Q: The target is a transglycosylase SLT domain-containing protein from a Gemmatimonadota bacterium, possibly just one domain. Where does this nanobody sit on it?

Target: MWNAGRSRAAAALLCVLAPGALEAQSGKSDEAAFLRAVGEHFATPPGEVMVLSRWDLSTAEIPVVLRLATRAGVPPDVVVAQRRRGASWLEIARTYSVHAGDFHVPINGSAGFLAAVYARFEARVASEWRDVSLSDEELVGLVNVRFLSRSLGVPASSVLSELGGGDVVAAYIRLSGRY

Starting nanobody: QVQLQESGGGLVMTGGSLRLSCAVSGRISSNYALAWFRQAPGKEREFVSGMYWDSDITYSADSVKDRFTISRDKTKNTVYLQMNSLKPEDTAVYYCAAGPRFFLLAMMENPGDLYWGQGTQVTVSS

Here is the predicted structure of the unmutated complex.
């Protein structure tokens, strides 16, 4: 079902279909679309989001920077500086009183590539989730599952299914183009 | 609005020191980023050093990071650049800049929507 009431969210799709319908999407244009969605979600100007992509961060890590910066009430640069000094994402989060449980995303169904993470959460009551360990990859995964689910209005389980290969840009394009 | 006025430039010998000041008029929110840029004759303006008003984190260009230190005094609404071990290559007009919505990394790469001072000349002689 394509909801006409979301025509503003689909305005970029209409522009792609109208003026450049014959242009094949390149890896750069797909990444730009993903980063635009990131900027809209975190209320960050597009030019500033693009700068983050040039500062030794993977595209998947940019939502992590912005989530932490927003939660901490600090500029994204502060988070980037902590990362460049070698801190893990969870260590950085803890400096702002953001703990592993704060990254948990409720799901119905399979946890896919995050199954080990969800097993660790399920082994504890929610009040103990702050003690769950998360690798950088697991934390990045959880953040992007929540971001994509919220940004596109799709279930977290659908996002998990598309992120099986770990390419957040491809997952974004597939989810936005299909739904 | 924010207005910026630099001072402290001048002539100094190689190996000497100067301290530049940037008086900030207007309201400074916790989100402001303040930075020094410089422009040598015939060259593009380049980032020197920057910081956030409410953070101890600073950034400096590699060419100056062991010699120049940015700081601020909140009671005087002033940003400083302490320049030590000056070299002839440091000769330039030095500009204070402020970002109305700070994203210091963006200021370093795309200094578009910044408030700028008028500049102060620093000349380092042999």
């Amino acid at each position: 079902m394509w909801n006409a009431g979301r025509s503003r969210a689909a305005a970029a799709l209409l522009c792609v279909l109208a003026p450049g319908a014959l242009e094949a999407q390149s890896g750069k244009s797909d990444e730009a679309a993903f980063l635009r969605a990131v900027g809209e979600h975190f209320a960050t100007p597009p030019g500033e989001v693009m700068v983050l992509s040039r500062w030794d961060l993977s595209t998947a890590e940019i939502p992590v920077v912005l989530r932490l910066a927003t939660r901490a009430g600090v500029p994204p640069d502060v988070v980037v500086a902590q990362r460049r000094r070698g801190a893990s994402w969870l260590e950085i989060a803890r400096t702002y009183s953001v703990h592993a449980g704060d990254f948990h995303v409720p799901i119905n169904g399979s946890a896919g590539f995050l199954a080990a993470v969800y097993a660790r959460f399920e082994a504890r009551v929610a009040s103990e989730w702050r003690d769950v360990s998360l690798s950088d990859e697991e934390l990045v995964g959880l953040v992007n599952v929540r971001f994509l689910s919220r940004s596109l209005g799709v279930p977290a389980s659908s996002v998990l299914s598309e992120l099986g290969g770990g390419d957040v840009v491809a997952a974004y394009i597939r989810l936005s183009g299909r739904y | 609005q924010v207005q910026l006025q630099e001072s402290g430039g001048g002539l100094v010998m190689t190996g000497g020191s100067l301290r530049l000041s940037c008086a900030v008029s207007g309201r400074i929110s916790s989100n402001y980023a303040l930075a020094w840029f410089r422009q040598a004759p015939g060259k593009e303006r380049e980032f020197v050093s920057g910081m956030y008003w409410d953070s101890d984190i600073t950034y400096s260009a590699d060419s100056v990071k062991d010699r120049f230190t940015i700081s601020r005094d909140k009671t005087k609404n002033t940003v400083y650049l302490q320049m030590n071990s000056l070299k002839p290559e440091d000769t330039a007009v030095y500009y204070c800049a402020a970002g109305p919505r700070f994203f210091l990394l963006a200021m370093m790469e795309n200094p578009g929507d910044l408030y700028w001072g008028q500049g102060t000349q620093v000349t380092v002689s042999s």

A: On a mostly helical patch including target E48, W55 and P75 through V78. Numbering runs sequentially along each chain, with no antibody scheme. All structures and binding effects here are computed, so they are plausible guesses rather than measurements.

Q: Would ordering I57F, F102T and M108I give me a better binder? I57 in CDR2 touches target V78; F102 and M108 in CDR3 touch target P75 and W55, respectively.

A: Yes, a better predicted binder, which becomes the working design. F57 covers target D77 and V78, T102 meets target T44 and P76 and hydrogen-bonds to target E48 through its backbone, and I108 has no steady contact. The broader ring may help, but no single change can take the credit.

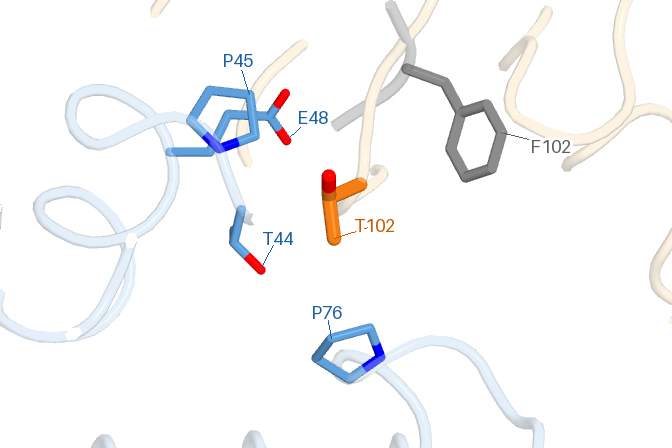
F102T near target T44, P45, E48 and P76, with the old side chain gray, the new orange and target residues blue. In every panel, a dashed line is a polar contact in that particular model; a bond that most other predictions lack is treated as absent in the text.

Q: Do F57N, L105A and E109D leave affinity intact? F57 covers target D77 and V78. In CDR3, L105 touches target W55 and bonds to target D77 through its backbone, while E109 touches target V51 and salt-bridges target R54.

A: No, predicted affinity drops sharply, and no reliable pose emerges. All three side chains shrink, probably sacrificing nonpolar contact and reach.

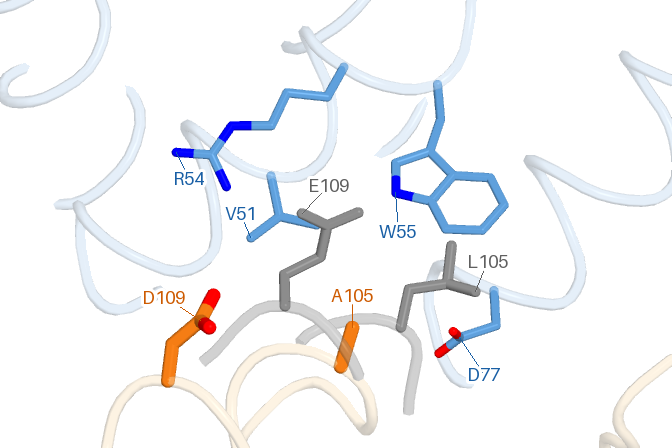
L105A and E109D overlaid on the earlier pose, beside target V51, R54, W55 and D77.

Q: Is it true that F103L and E109G would leave binding unaffected? F103 in CDR3 nestles among target T44, E48, L52, L66 and P76; E109 pairs with target R54.

A: No, modelled binding would drop steeply. The mutant has no dependable placement, plausibly because it loses both a well-surrounded ring and a charge pair.

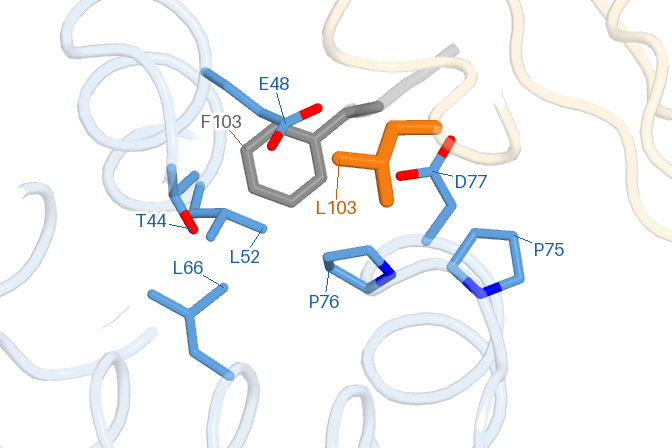
F103L among target T44, E48, L52, L66, P75, P76 and D77.

Q: Would Y52K with E109R give me a better binder? Y52 in CDR2 rests on target P75 and hydrogen-bonds to target D77; E109 pairs with target R54.

A: No, a far worse one is predicted, its pose uncertain. Arginine may repel target R54, and lysine lacks tyrosine's flat ring.

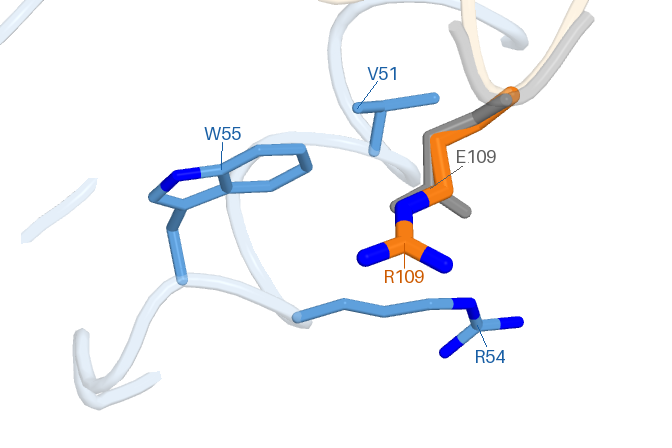
E109R beside target V51, R54 and W55.

Q: Does affinity survive L105F and A106P? These CDR3 neighbors touch target W55 and E48, respectively.

A: No, computed affinity drops. The new contacts are unclear, but proline removes a backbone NH and could distort the loop beside target D77.

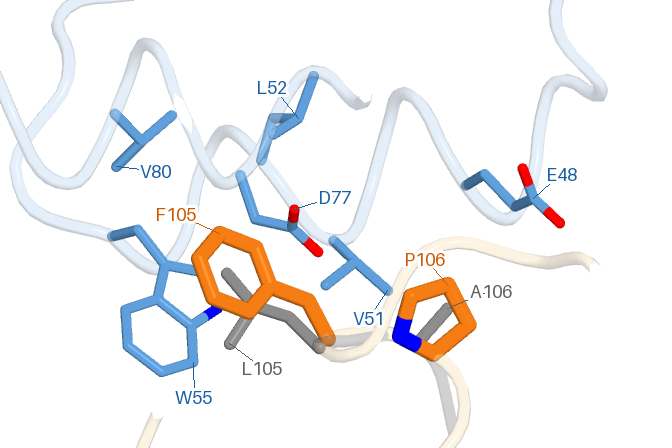
L105F and A106P with target E48, V51, L52, W55, D77 and V80.

Q: Would A33G and L104F leave binding unaffected? A33 in CDR1 has no steady contact, and L104 in CDR3 hydrogen-bonds to target D77 through its backbone.

A: No, binding is expected to drop, with no trustworthy pose. Glycine might loosen CDR1, or the ring might crowd CDR3.

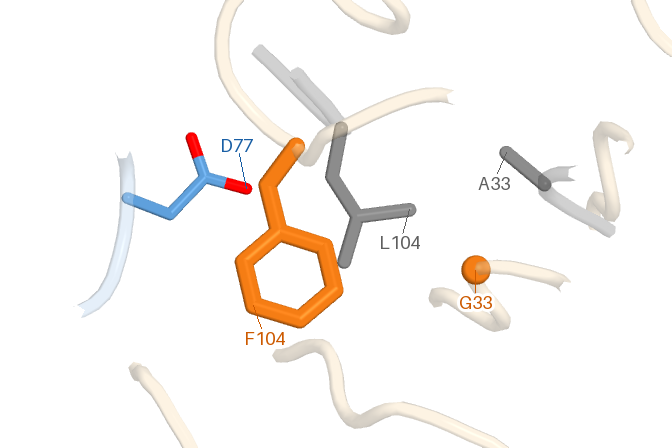
L104F and A33G with target D77.

Q: Would ordering F57L with R101K improve things? F57 lies against target D77 and V78, while R101 in CDR3 only grazes target E48.

A: No, the prediction is a worse binder, without a settled pose. Leucine may cover that surface less well than a ring, though R101K could contribute.

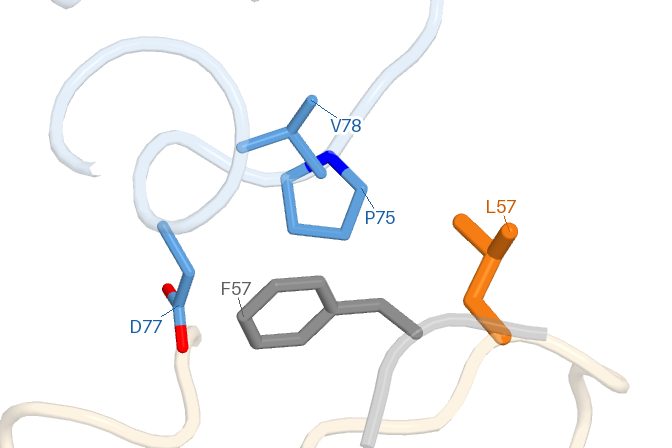
F57L near target P75, D77 and V78.

Q: Do L104I and G112D, both in CDR3, leave affinity as it is? L104's backbone bonds to target D77; G112 has no lasting contact.

A: No, predicted affinity actually increases, and both changes are kept. I104 retains the bond, and D112 gains no contact. The pose shifts, bringing F57 against target A81 and L105 against target D77, while T102 leaves target T44 and P76. Either change may reshape the loop.

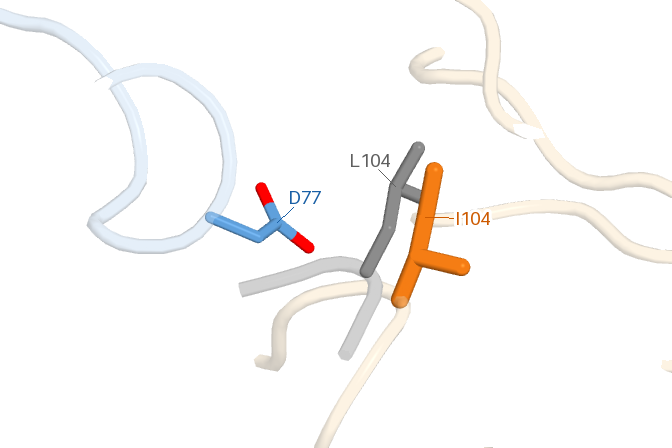
L104I beside target D77, with the old binder overlaid on the new pose.

Q: Is binding unaffected by F57I and T102L? F57 now spans target D77, V78 and A81, and T102 hydrogen-bonds to target E48.

A: No, predicted binding falls sharply, leaving no credible pose. Losing the ring's breadth and threonine's hydroxyl could both matter.

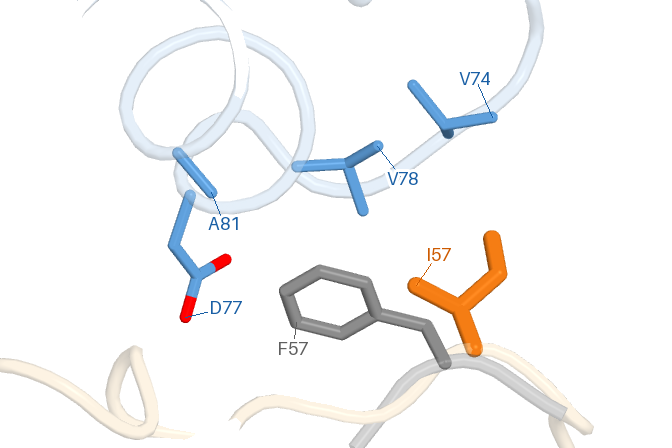
F57I near target V74, D77, V78 and A81.

Q: Would F57I with I104L give me a better binder? That replaces the same ring, plus a residue whose backbone bonds to target D77.

A: No, a much worse predicted binder, which cannot be placed reliably. Both changes restore starting residues, suggesting that the working design has come to depend on at least one of their replacements.

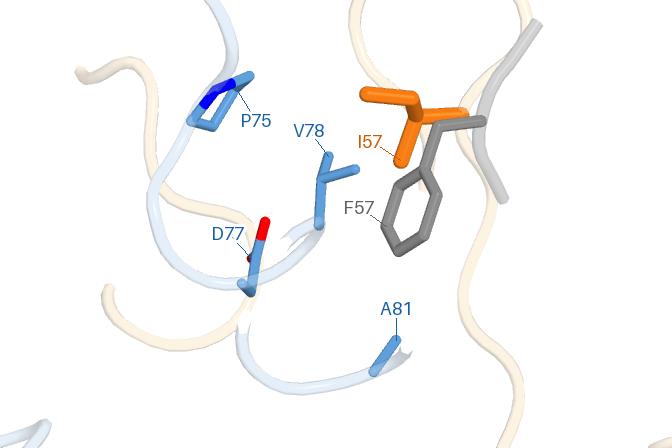
F57I overlaid on the earlier pose, near target P75, D77, V78 and A81.

Q: Do Y52D and F103W leave affinity intact? Y52 touches target P75 and bonds to target D77; F103 contacts target E48, V51, L52, P76 and D77.

A: No, modelled affinity plunges, and the pose is unresolved. Aspartate probably repels target D77, and tryptophan may be too bulky.

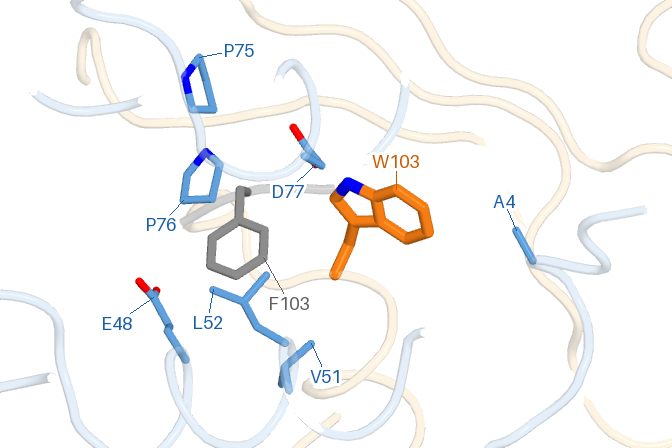
F103W overlaid on the earlier pose, among target A4, E48, V51, L52, P75, P76 and D77.

Q: Is it true that S55L in CDR2 and D113N in CDR3 would leave binding unaffected? Neither old residue steadily touches the target.

A: No, predicted binding would rise greatly, making this mutant the working design. L55 reaches target P75, plausibly extending the nonpolar interface. N113 has no steady contact, though removing a charge may also help.

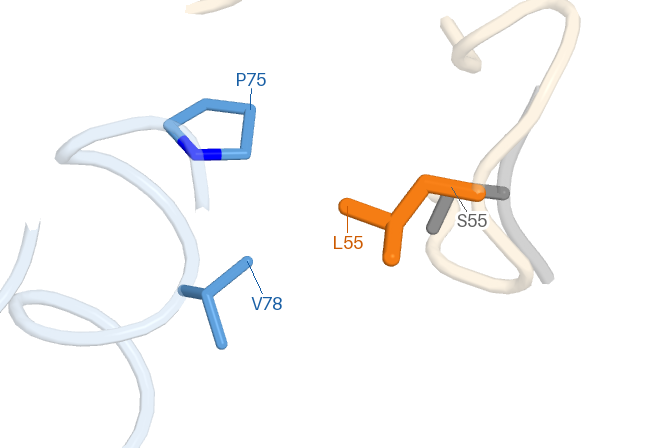
S55L beside target P75 and V78.

Q: Would ordering L55F with L105I get me something better? L55 touches target P75, and L105 lies against target W55, D77 and V80.

A: No, a far worse binder is expected. Those contacts persist, while F55 adds target V74 and V78 and I105 adds target V51, so the contacts don't explain the loss.

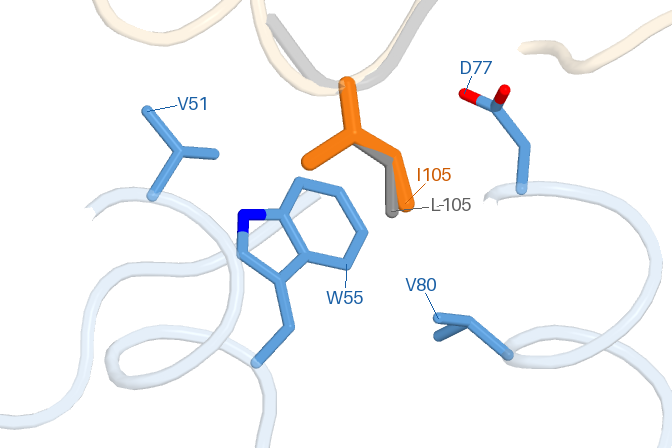
L105I among target V51, W55, D77 and V80.

Q: Does affinity hold with Y59W in CDR2 plus L105W and I108F in CDR3? All three old residues now touch target W55.

A: No, computed affinity drops heavily. W59 and W105 keep their contacts, but the pose shifts, F108 loses target W55, and E109's hydrogen bond to it disappears. Three larger side chains may crowd this spot.

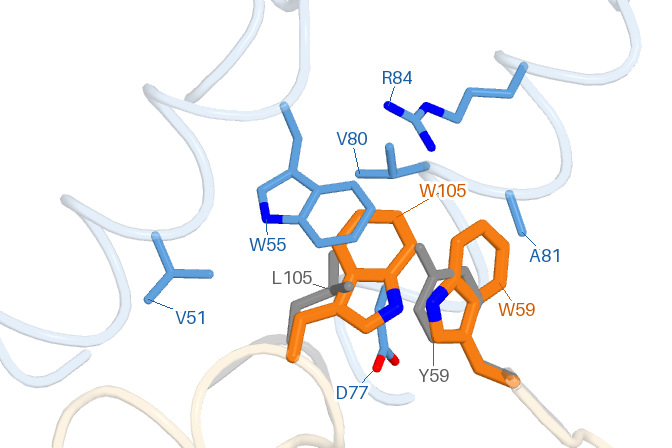
L105W and Y59W near target V51, W55, D77, V80, A81 and R84, with the old binder overlaid on the new pose.

Q: Would Y52D and E109N leave binding unaffected? Y52 bonds to target D77, and E109 to target R54 and W55.

A: No, modelled binding would fall steeply, with no convincing pose. Likely causes are an acid facing target D77 and a neutral amide unable to form the salt bridge.

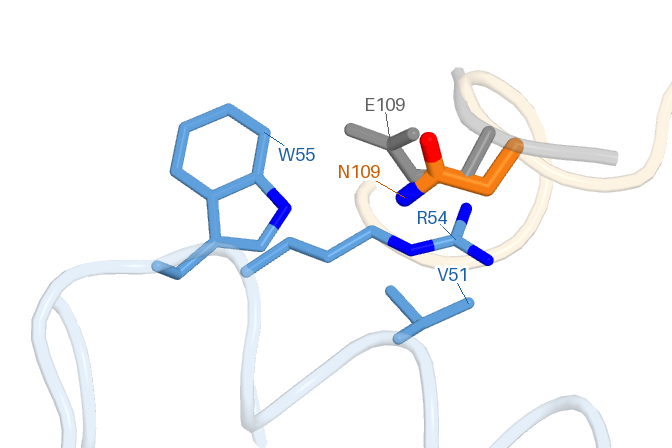
E109N overlaid on the earlier pose, beside target V51, R54 and W55.

Q: Would G99K and P111S give me a better binder? Both old residues sit in CDR3 without steady target contacts.

A: Yes, a better predicted binder, and both changes carry forward. Neither new residue gains a contact, so any explanation, such as altered loop shape, is speculative.

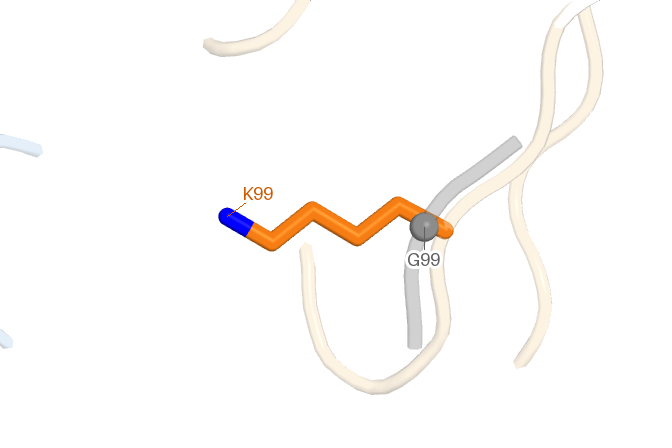
G99K, with no target residue near enough to draw.

Q: Which design comes out best overall?

A: The one combining S55L, I57F, G99K, F102T, L104I, M108I, P111S, G112D and D113N. It is predicted to bind far better than the start, with a confidently modelled interface.

Final nanobody: QVQLQESGGGLVMTGGSLRLSCAVSGRISSNYALAWFRQAPGKEREFVSGMYWDLDFTYSADSVKDRFTISRDKTKNTVYLQMNSLKPEDTAVYYCAAKPRTFILAMIENSDNLYWGQGTQVTVSS

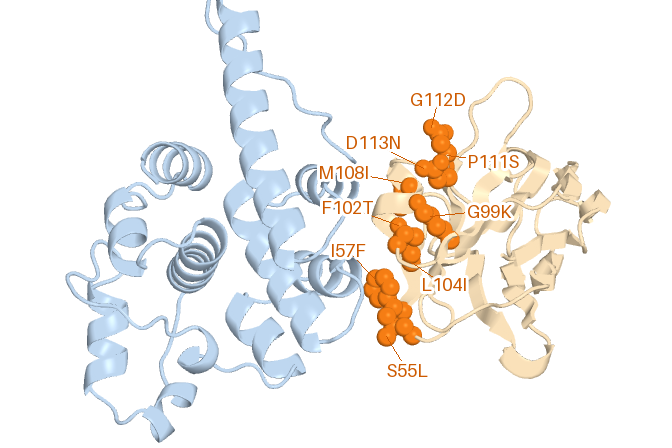
The final complex, with the target pale blue, the binder pale orange and side chains that differ from the start as orange spheres.

Q: What does this target want from a binder?

A: The predictions favor hydrogen bonds to target D77 from binder Y52 and the backbones of I104 and L105, surrounded by nonpolar contacts. That means phenylalanine at 57 against target V78 and A81, phenylalanine at 103 against target L52 and P76, leucine at 55 on target P75, and leucine at 105 against target W55 and V80. They also favor threonine at 102 for target E48 and glutamate at 109 for target R54 and W55.

They disfavor charge at binder position 52, smaller residues at 57, replacing F103, L105 or E109, and piling bulk around target W55. Every mutant combines changes, so these individual preferences remain inferences.